Editing a nanobody against LolA

A surface that mixes valine, proline and tyrosine with threonine, aspartate and glutamine asks a binder to cover nonpolar groups while leaving the polar ones with hydrogen-bond partners. This nanobody meets such a surface on LolA, the outer membrane lipoprotein carrier protein of Pseudomonadota. All structures here are computed, and the outcomes are judged from those modelled interfaces rather than measured.

The target sequence: MDPCFRGGDGKDRLGVRRNLFALLFCATVATAAAPPPAGPDLARVERYLNDIRSLKAEFIQVAPDGVVTEGKVTMERPGKLRFEYQPGVPILVVADGATLTFVDYDVKQVTRWPISETPLGILVAKTINLTKALTVTTRHGEDGLLRVVVVDPKKTDQGYITLIFEDPPLTLRAWEVTDPQGYVTRVTLVNPVTNTDVPDKLFTFNDPRTLPFKKIGPR

The starting nanobody: QVQLQESGGGLVQAGGSLRLSCAASGRIFNIGPMGWYRQAPGKERELVATIYTTGLEVYADSVRGRFTIARDNAKNTVYLQMNSLNPEDTAVYYCNANVRLRGETKAENYWGQGTQVTVSS

Here is the predicted structure of the unmutated complex.
Amino acid sequence: MDPCFRGGDGKDRLGVRRNLFALLFCATVATAAAPPPAGPDLARVERYLNDIRSLKAEFIQVAPDGVVTEGKVTMERPGKLRFEYQPGVPILVVADGATLTFVDYDVKQVTRWPISETPLGILVAKTINLTKALTVTTRHGEDGLLRVVVVDPKKTDQGYITLIFEDPPLTLRAWEVTDPQGYVTRVTLVNPVTNTDVPDKLFTFNDPRTLPFKKIGPR
Amino acid sequence: QVQLQESGGGLVQAGGSLRLSCAASGRIFNIGPMGWYRQAPGKERELVATIYTTGLEVYADSVRGRFTIARDNAKNTVYLQMNSLNPEDTAVYYCNANVRLRGETKAENYWGQGTQVTVSS
Repeated sequence: MDPCFRGGDGKDRLGVRRNLFALLFCATVATAAAPPPAGPDLARVERYLNDIRSLKAEFIQVAPDGVVTEGKVTMERPGKLRFEYQPGVPILVVADGATLTFVDYDVKQVTRWPISETPLGILVAKTINLTKALTVTTRHGEDGLLRVVVVDPKKTDQGYITLIFEDPPLTLRAWEVTDPQGYVTRVTLVNPVTNTDVPDKLFTFNDPRTLPFKKIGPR
Repeated sequence: QVQLQESGGGLVQAGGSLRLSCAASGRIFNIGPMGWYRQAPGKERELVATIYTTGLEVYADSVRGRFTIARDNAKNTVYLQMNSLNPEDTAVYYCNANVRLRGETKAENYWGQGTQVTVSS
């Protein structure tokens, strides 16, 4: 097999236009050494997230097709979360410490995953460690927001999560979940309150499949 | 059905460079992440690099700064430029793509047959 498969420069199949600037490319092959561990921003974010034991907020969710829904989110580390959607949306998402459960009360469907195998798992991990090989980039956007992209390299087919912060002061504002096909769901937090007591019963659900006389619905 | 055709592997001296490419063909509706994994003898297959449709690039720590992944969505092709190769990079390199076929609602992972990369000291 020919190690010089393409004689061109870079990734162009044609390799044509380069020669005008080939020398200017300088073959800056002294490419940067492996990038260092995440800088001060990532350390600040890690500390901020680990200081949050619980969070309650209203949320606004924008689906990839533009559909907007609202609701209430409650999270408590480790592993507990609850998304309750506005009236008329018969969906509940709840995690009890280990298992994330999606409940559709209209069709009486219950679907489960380990919370740690979802992009949301980082938000409710027992200890949040962003300095492992999971975090790809941090950047300040043109809007002044700090974005932290978190990817699990062992689960690249499950998509990834982008955490979005106001800074300064560092404050979690939103996150985006990007599925493997590139579709983005955004959740924006409204009026968040941290570190209040959260009743354990919030992280349960009424199973629509088991009791014919039970109230059918998120509550 | 999807075929992932890899090319560009081979033997190279330490410090050298290779460029791998992988073209996906078949009844493709959409391709999500594309990437490269490698497996050395006696070791588990490990991620080398993945590139998402959003342009996000993910690298294993051992190759960050030396390898560059890119994709050409029009040609359903992913590339891996491997610079500053050392003997620890010796492995079979596998192309991976998450593909949704025409007429299906769910994407699945597909793998190439692998191409050998050998870095001599």

Numbering runs sequentially along each chain, with no antibody scheme. At the start, binder N30 and P33 in CDR1 meet the target loop carrying P180 and Q181. In CDR2, binder Y52, T54 and L56 gather around target Y160, while framework Y37 and L47 reach target T156 and P153.

Against the target, the G32I variant is predicted to perform far worse than the starting design, which remains the running best. Binder G32, in CDR1, only grazes target P180 and Q181. With isoleucine the nanobody cannot be placed reliably, perhaps because a branched side chain has no room there.

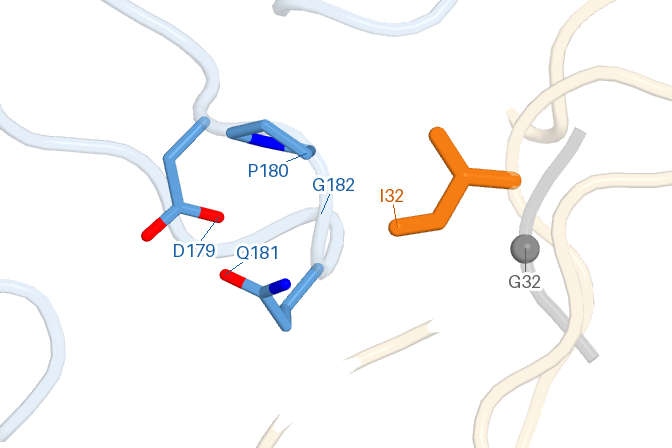
G32I is shown beside target D179, P180, Q181 and G182, with the old side chain gray, the new one orange and target residues blue. These views use one predicted model apiece and draw its polar contacts as dashes; a bond that most other predictions lack is treated as absent in the text.

Predicted affinity after G32Y stands far below that of the running best, and the edit is dropped. Glycine's glancing contact again gives way to an uncertain pose, so a flat aromatic ring seems no easier to accommodate.

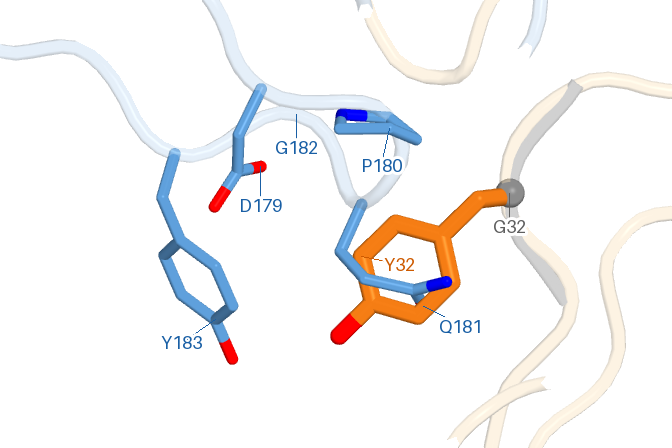
G32Y, laid onto the earlier pose, appears with target D179 through Y183.

N30S on the target is computed to be a large improvement, and becomes the running best. This CDR1 residue hydrogen-bonds to target Q181 both before and after, but the pose shifts. Serine is shorter, so it may make the bond at a distance that lets the rest of the binder settle better.

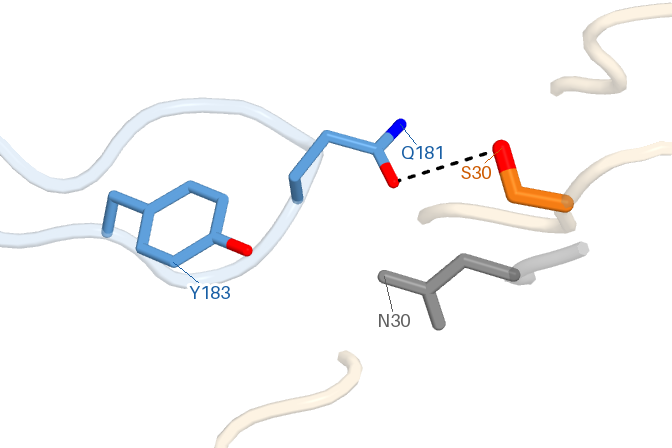
N30S is shown with target Q181 and Y183.

Once L101P is introduced, the modelled interaction persists essentially unaltered, and leucine stays. Neither residue holds a consistent contact with the target from this CDR3 position, which probably explains the indifference.

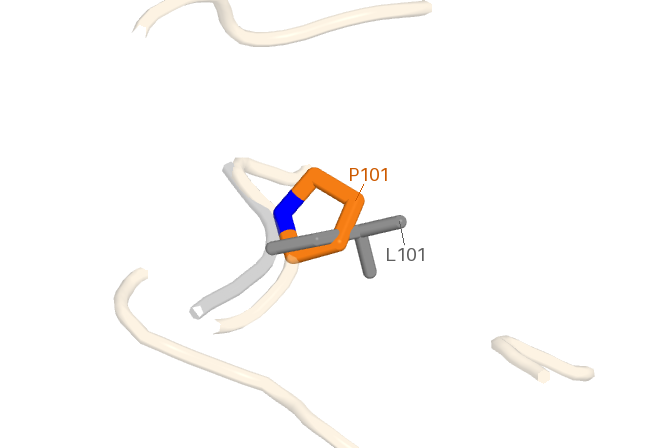
L101P is shown with the old binder laid onto the new pose and no target residue near enough to draw.

For V58Y, the predicted binding outlook is strongly negative, so valine is retained. Binder V58, in CDR2, rests against target L134, whereas the tyrosine variant finds no dependable pose. A compact nonpolar group plausibly fits where a long ring does not.

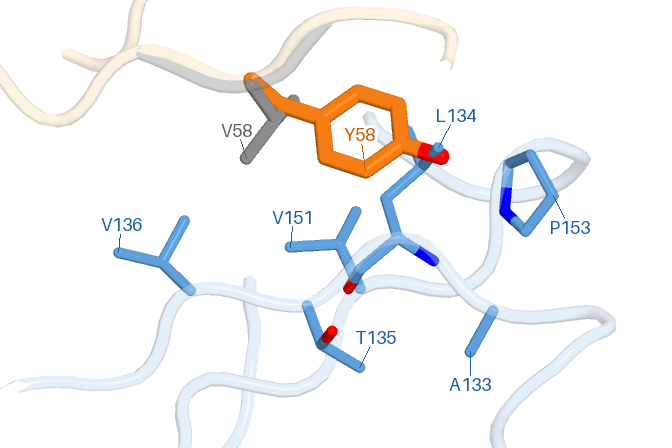
V58Y, laid onto the earlier pose, appears with target residues including L134, V151 and P153.

Against the target, the P33N variant is predicted to perform better than the running best, and the edit joins N30S. In CDR1, binder P33 lies against target P180; asparagine instead makes a backbone-to-backbone hydrogen bond with it. Proline lacks an amide hydrogen, so the benefit may come from freeing the backbone. Binder N98 also gains packing on target P180 and hydrogen bonds to Q181, while binder Y52 and T54 lose their packing on target T156 and G182, respectively.

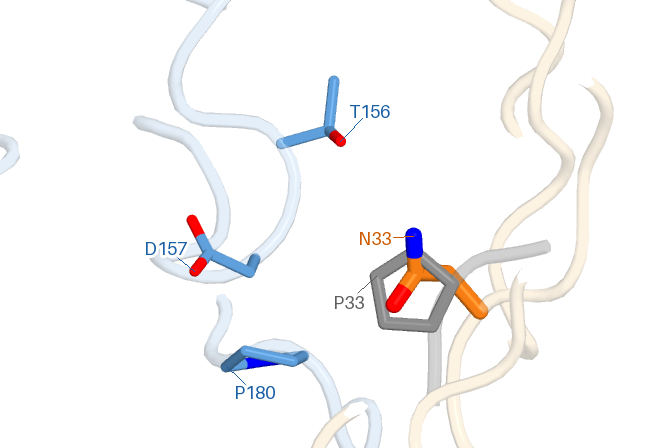
P33N is shown with target T156, D157 and P180.

Expected affinity after T53H stands far below that of the running best, and threonine stays. Binder T53, in CDR2, hydrogen-bonds to the backbone of target Q181, which histidine merely brushes as a whole residue. The ring presumably cannot put a polar atom where the short hydroxyl sits.

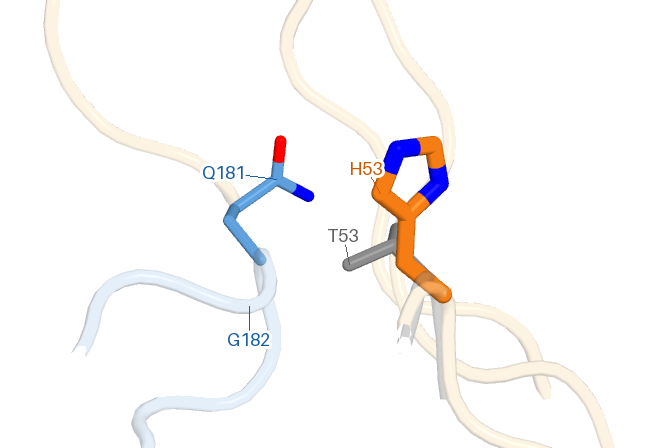
T53H is shown with target Q181 and G182.

G32A on the target is modelled as a large impairment and is discarded. Even a methyl group turns the light contact with target P180 and Q181 into an unreliable pose. Either space is very tight or CDR1 needs a backbone conformation that favors glycine.

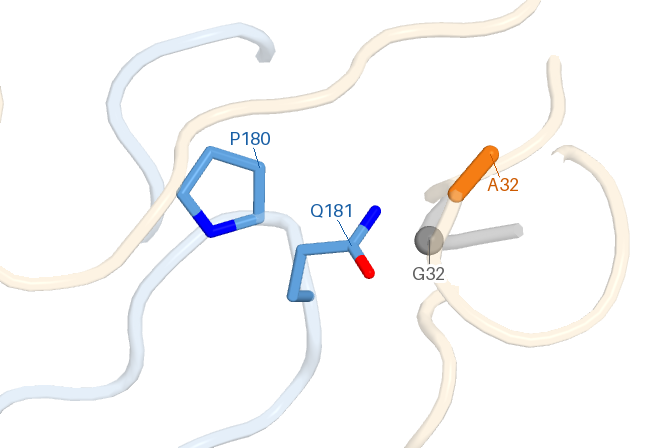
G32A, laid onto the earlier pose, appears with target P180 and Q181.

Once A107Y is introduced, the predicted interaction weakens sharply, so alanine is kept. Both residues at this CDR3 position sit against target Q181, but tyrosine shifts the pose, and the backbone of binder N98 loses its hydrogen bond to that glutamine. New packing by binder L47 and Y52 on target T156, and binder T53 on target Q181, apparently does not compensate.

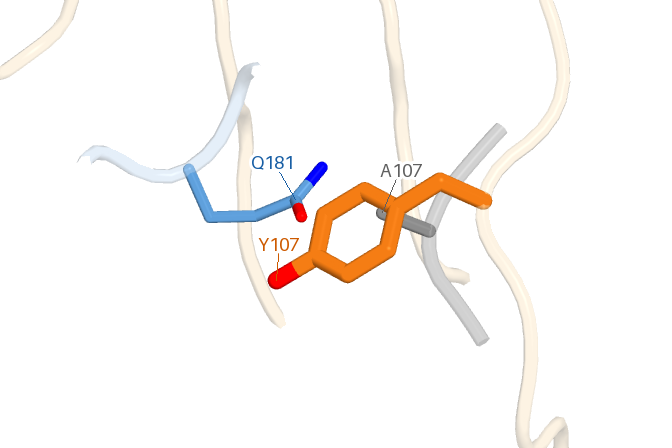
A107Y is shown with target Q181.

For L56W, the computed binding outlook is strongly negative, and the running best stands. Binder L56, in CDR2, nestles against target V149 and Y160. In a shifted pose, tryptophan keeps V149 but trades Y160 for target T137, suggesting that the indole is too large for the original seat.

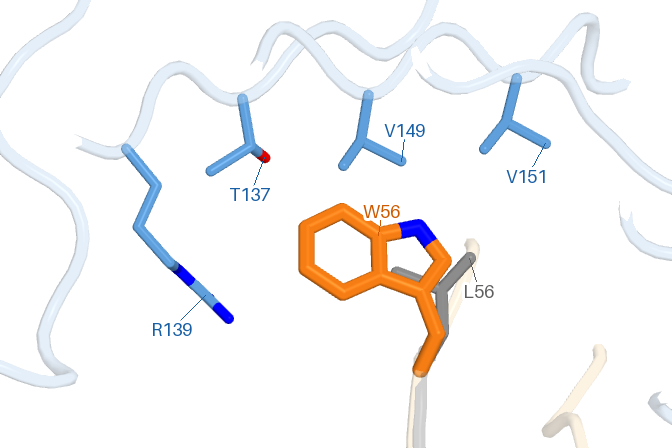
L56W is shown with target T137, R139, V149 and V151, the old binder laid onto the new pose.

Against the target, the L56A variant is predicted to perform far worse than the running best and is set aside. The pose shifts, and alanine keeps target Y160 but loses V149. A methyl group is probably too short to bridge these strand residues.

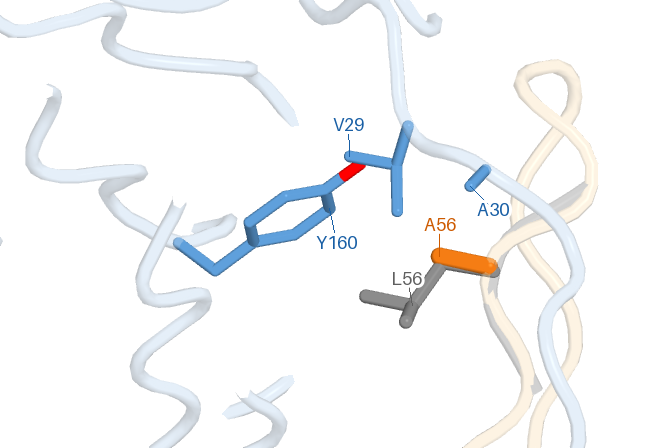
L56A is shown with target V29, A30 and Y160, the old binder laid onto the new pose.

Modelled affinity after N98Y stands far below that of the running best, so asparagine remains in CDR3. Tyrosine preserves the packing on target P180 but gives up the hydrogen bonds to Q181 as the pose moves. Binder N33 picks up a bond to the backbone of target T156 and packing on P180, seemingly a poor exchange for the small amide's fit with glutamine.

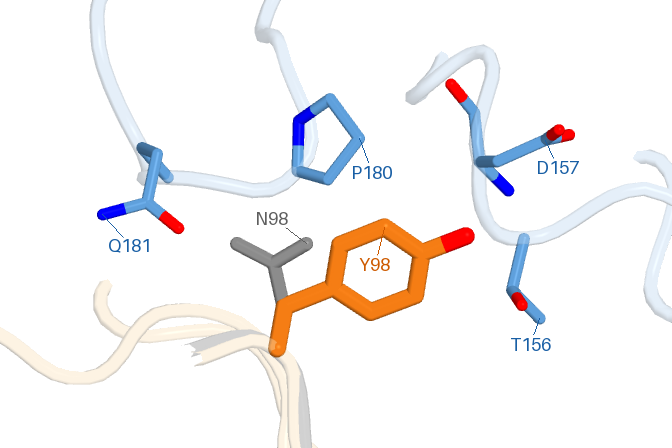
N98Y is shown with target T156, D157, P180 and Q181, the old binder laid onto the new pose.

G32E on the target is predicted to be a large impairment, and glycine is kept. Where glycine skims target P180 and Q181, glutamate leaves no trustworthy pose. Since neutral replacements do the same, crowding or backbone geometry is a likelier cause than charge.

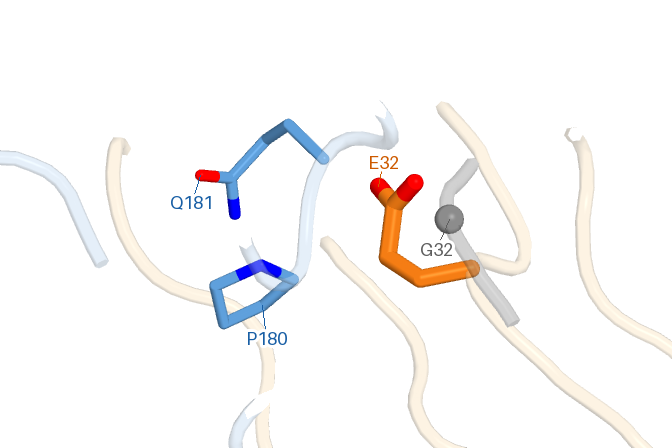
G32E is shown with target P180 and Q181.

Once L56V is introduced, the computed interaction strengthens, and the edit is carried forward. Like leucine, valine touches both target V149 and Y160, and its shorter reach may seat CDR2 more snugly. As the pose shifts, binder Y52 regains packing on target T156 and binder V58 gains it on target P153, although binder Y37 loses its hydrogen bond to T156.

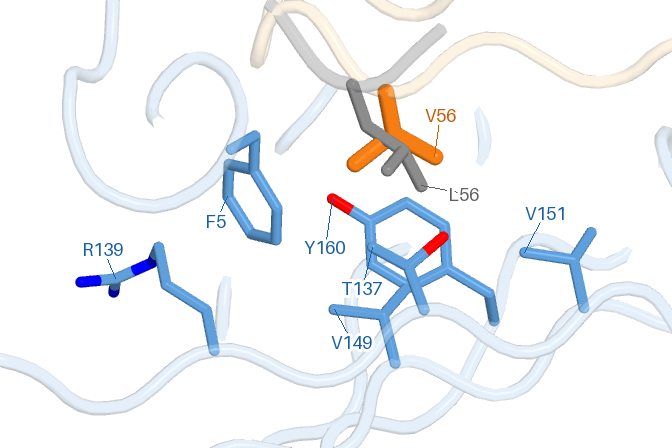
L56V is shown with target residues including V149, V151 and Y160.

For R100G, the predicted binding outlook is neutral, and arginine stays. Binder R100, in CDR3, only skims target Q181 and Y183, and glycine still brushes Q181. The long charged side chain appears to contribute little.

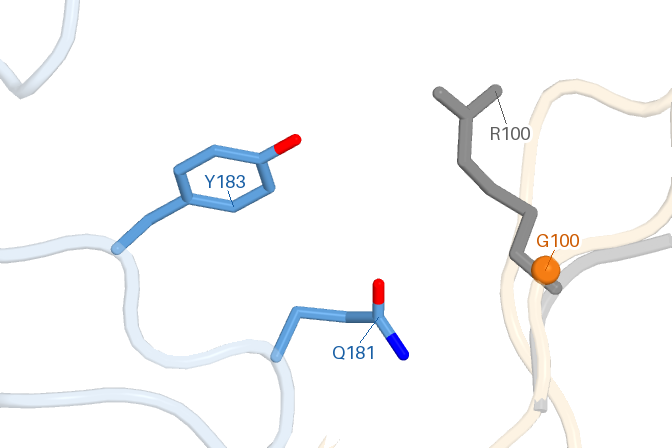
R100G is shown with target Q181 and Y183.

The best design overall carries N30S, P33N and L56V. Its interface is confidently modelled, and it is predicted to bind far better than the start.

Its sequence: QVQLQESGGGLVQAGGSLRLSCAASGRIFSIGNMGWYRQAPGKERELVATIYTTGVEVYADSVRGRFTIARDNAKNTVYLQMNSLNPEDTAVYYCNANVRLRGETKAENYWGQGTQVTVSS

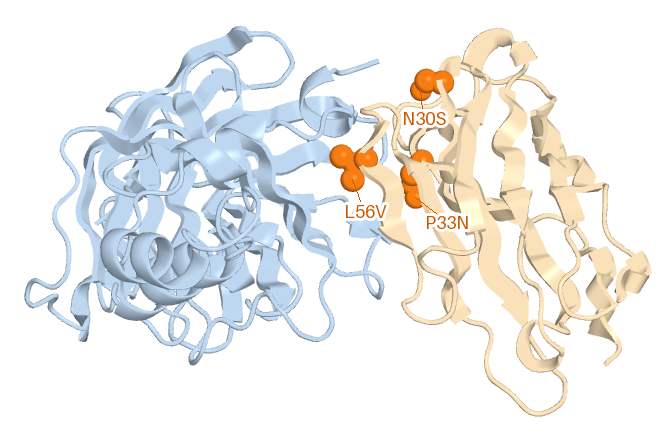
The whole final complex shows the target in pale blue and the binder in pale orange, with side chains that differ from the start as orange spheres.

The predictions favor small, mostly polar binder residues around target P180 and Q181. Binder S30, T53 and N98 suit hydrogen bonding to the glutamine, N33 offers a backbone bond to the proline, A107 packs alongside, and position 32 is best left as glycine. Over target V149, V151, P153 and Y160, they favor modest aliphatic side chains, namely binder L47, V56 and V58, with position 56 sized to touch both V149 and Y160. Binder Y52 links these regions with its ring and a hydrogen bond to the backbone of target T156, supported by binder T50 and T54. They disfavor rings at binder positions 53, 56, 58, 98 and 107, as well as trimming position 56 to alanine, and are indifferent to the edits tried at 100 and 101.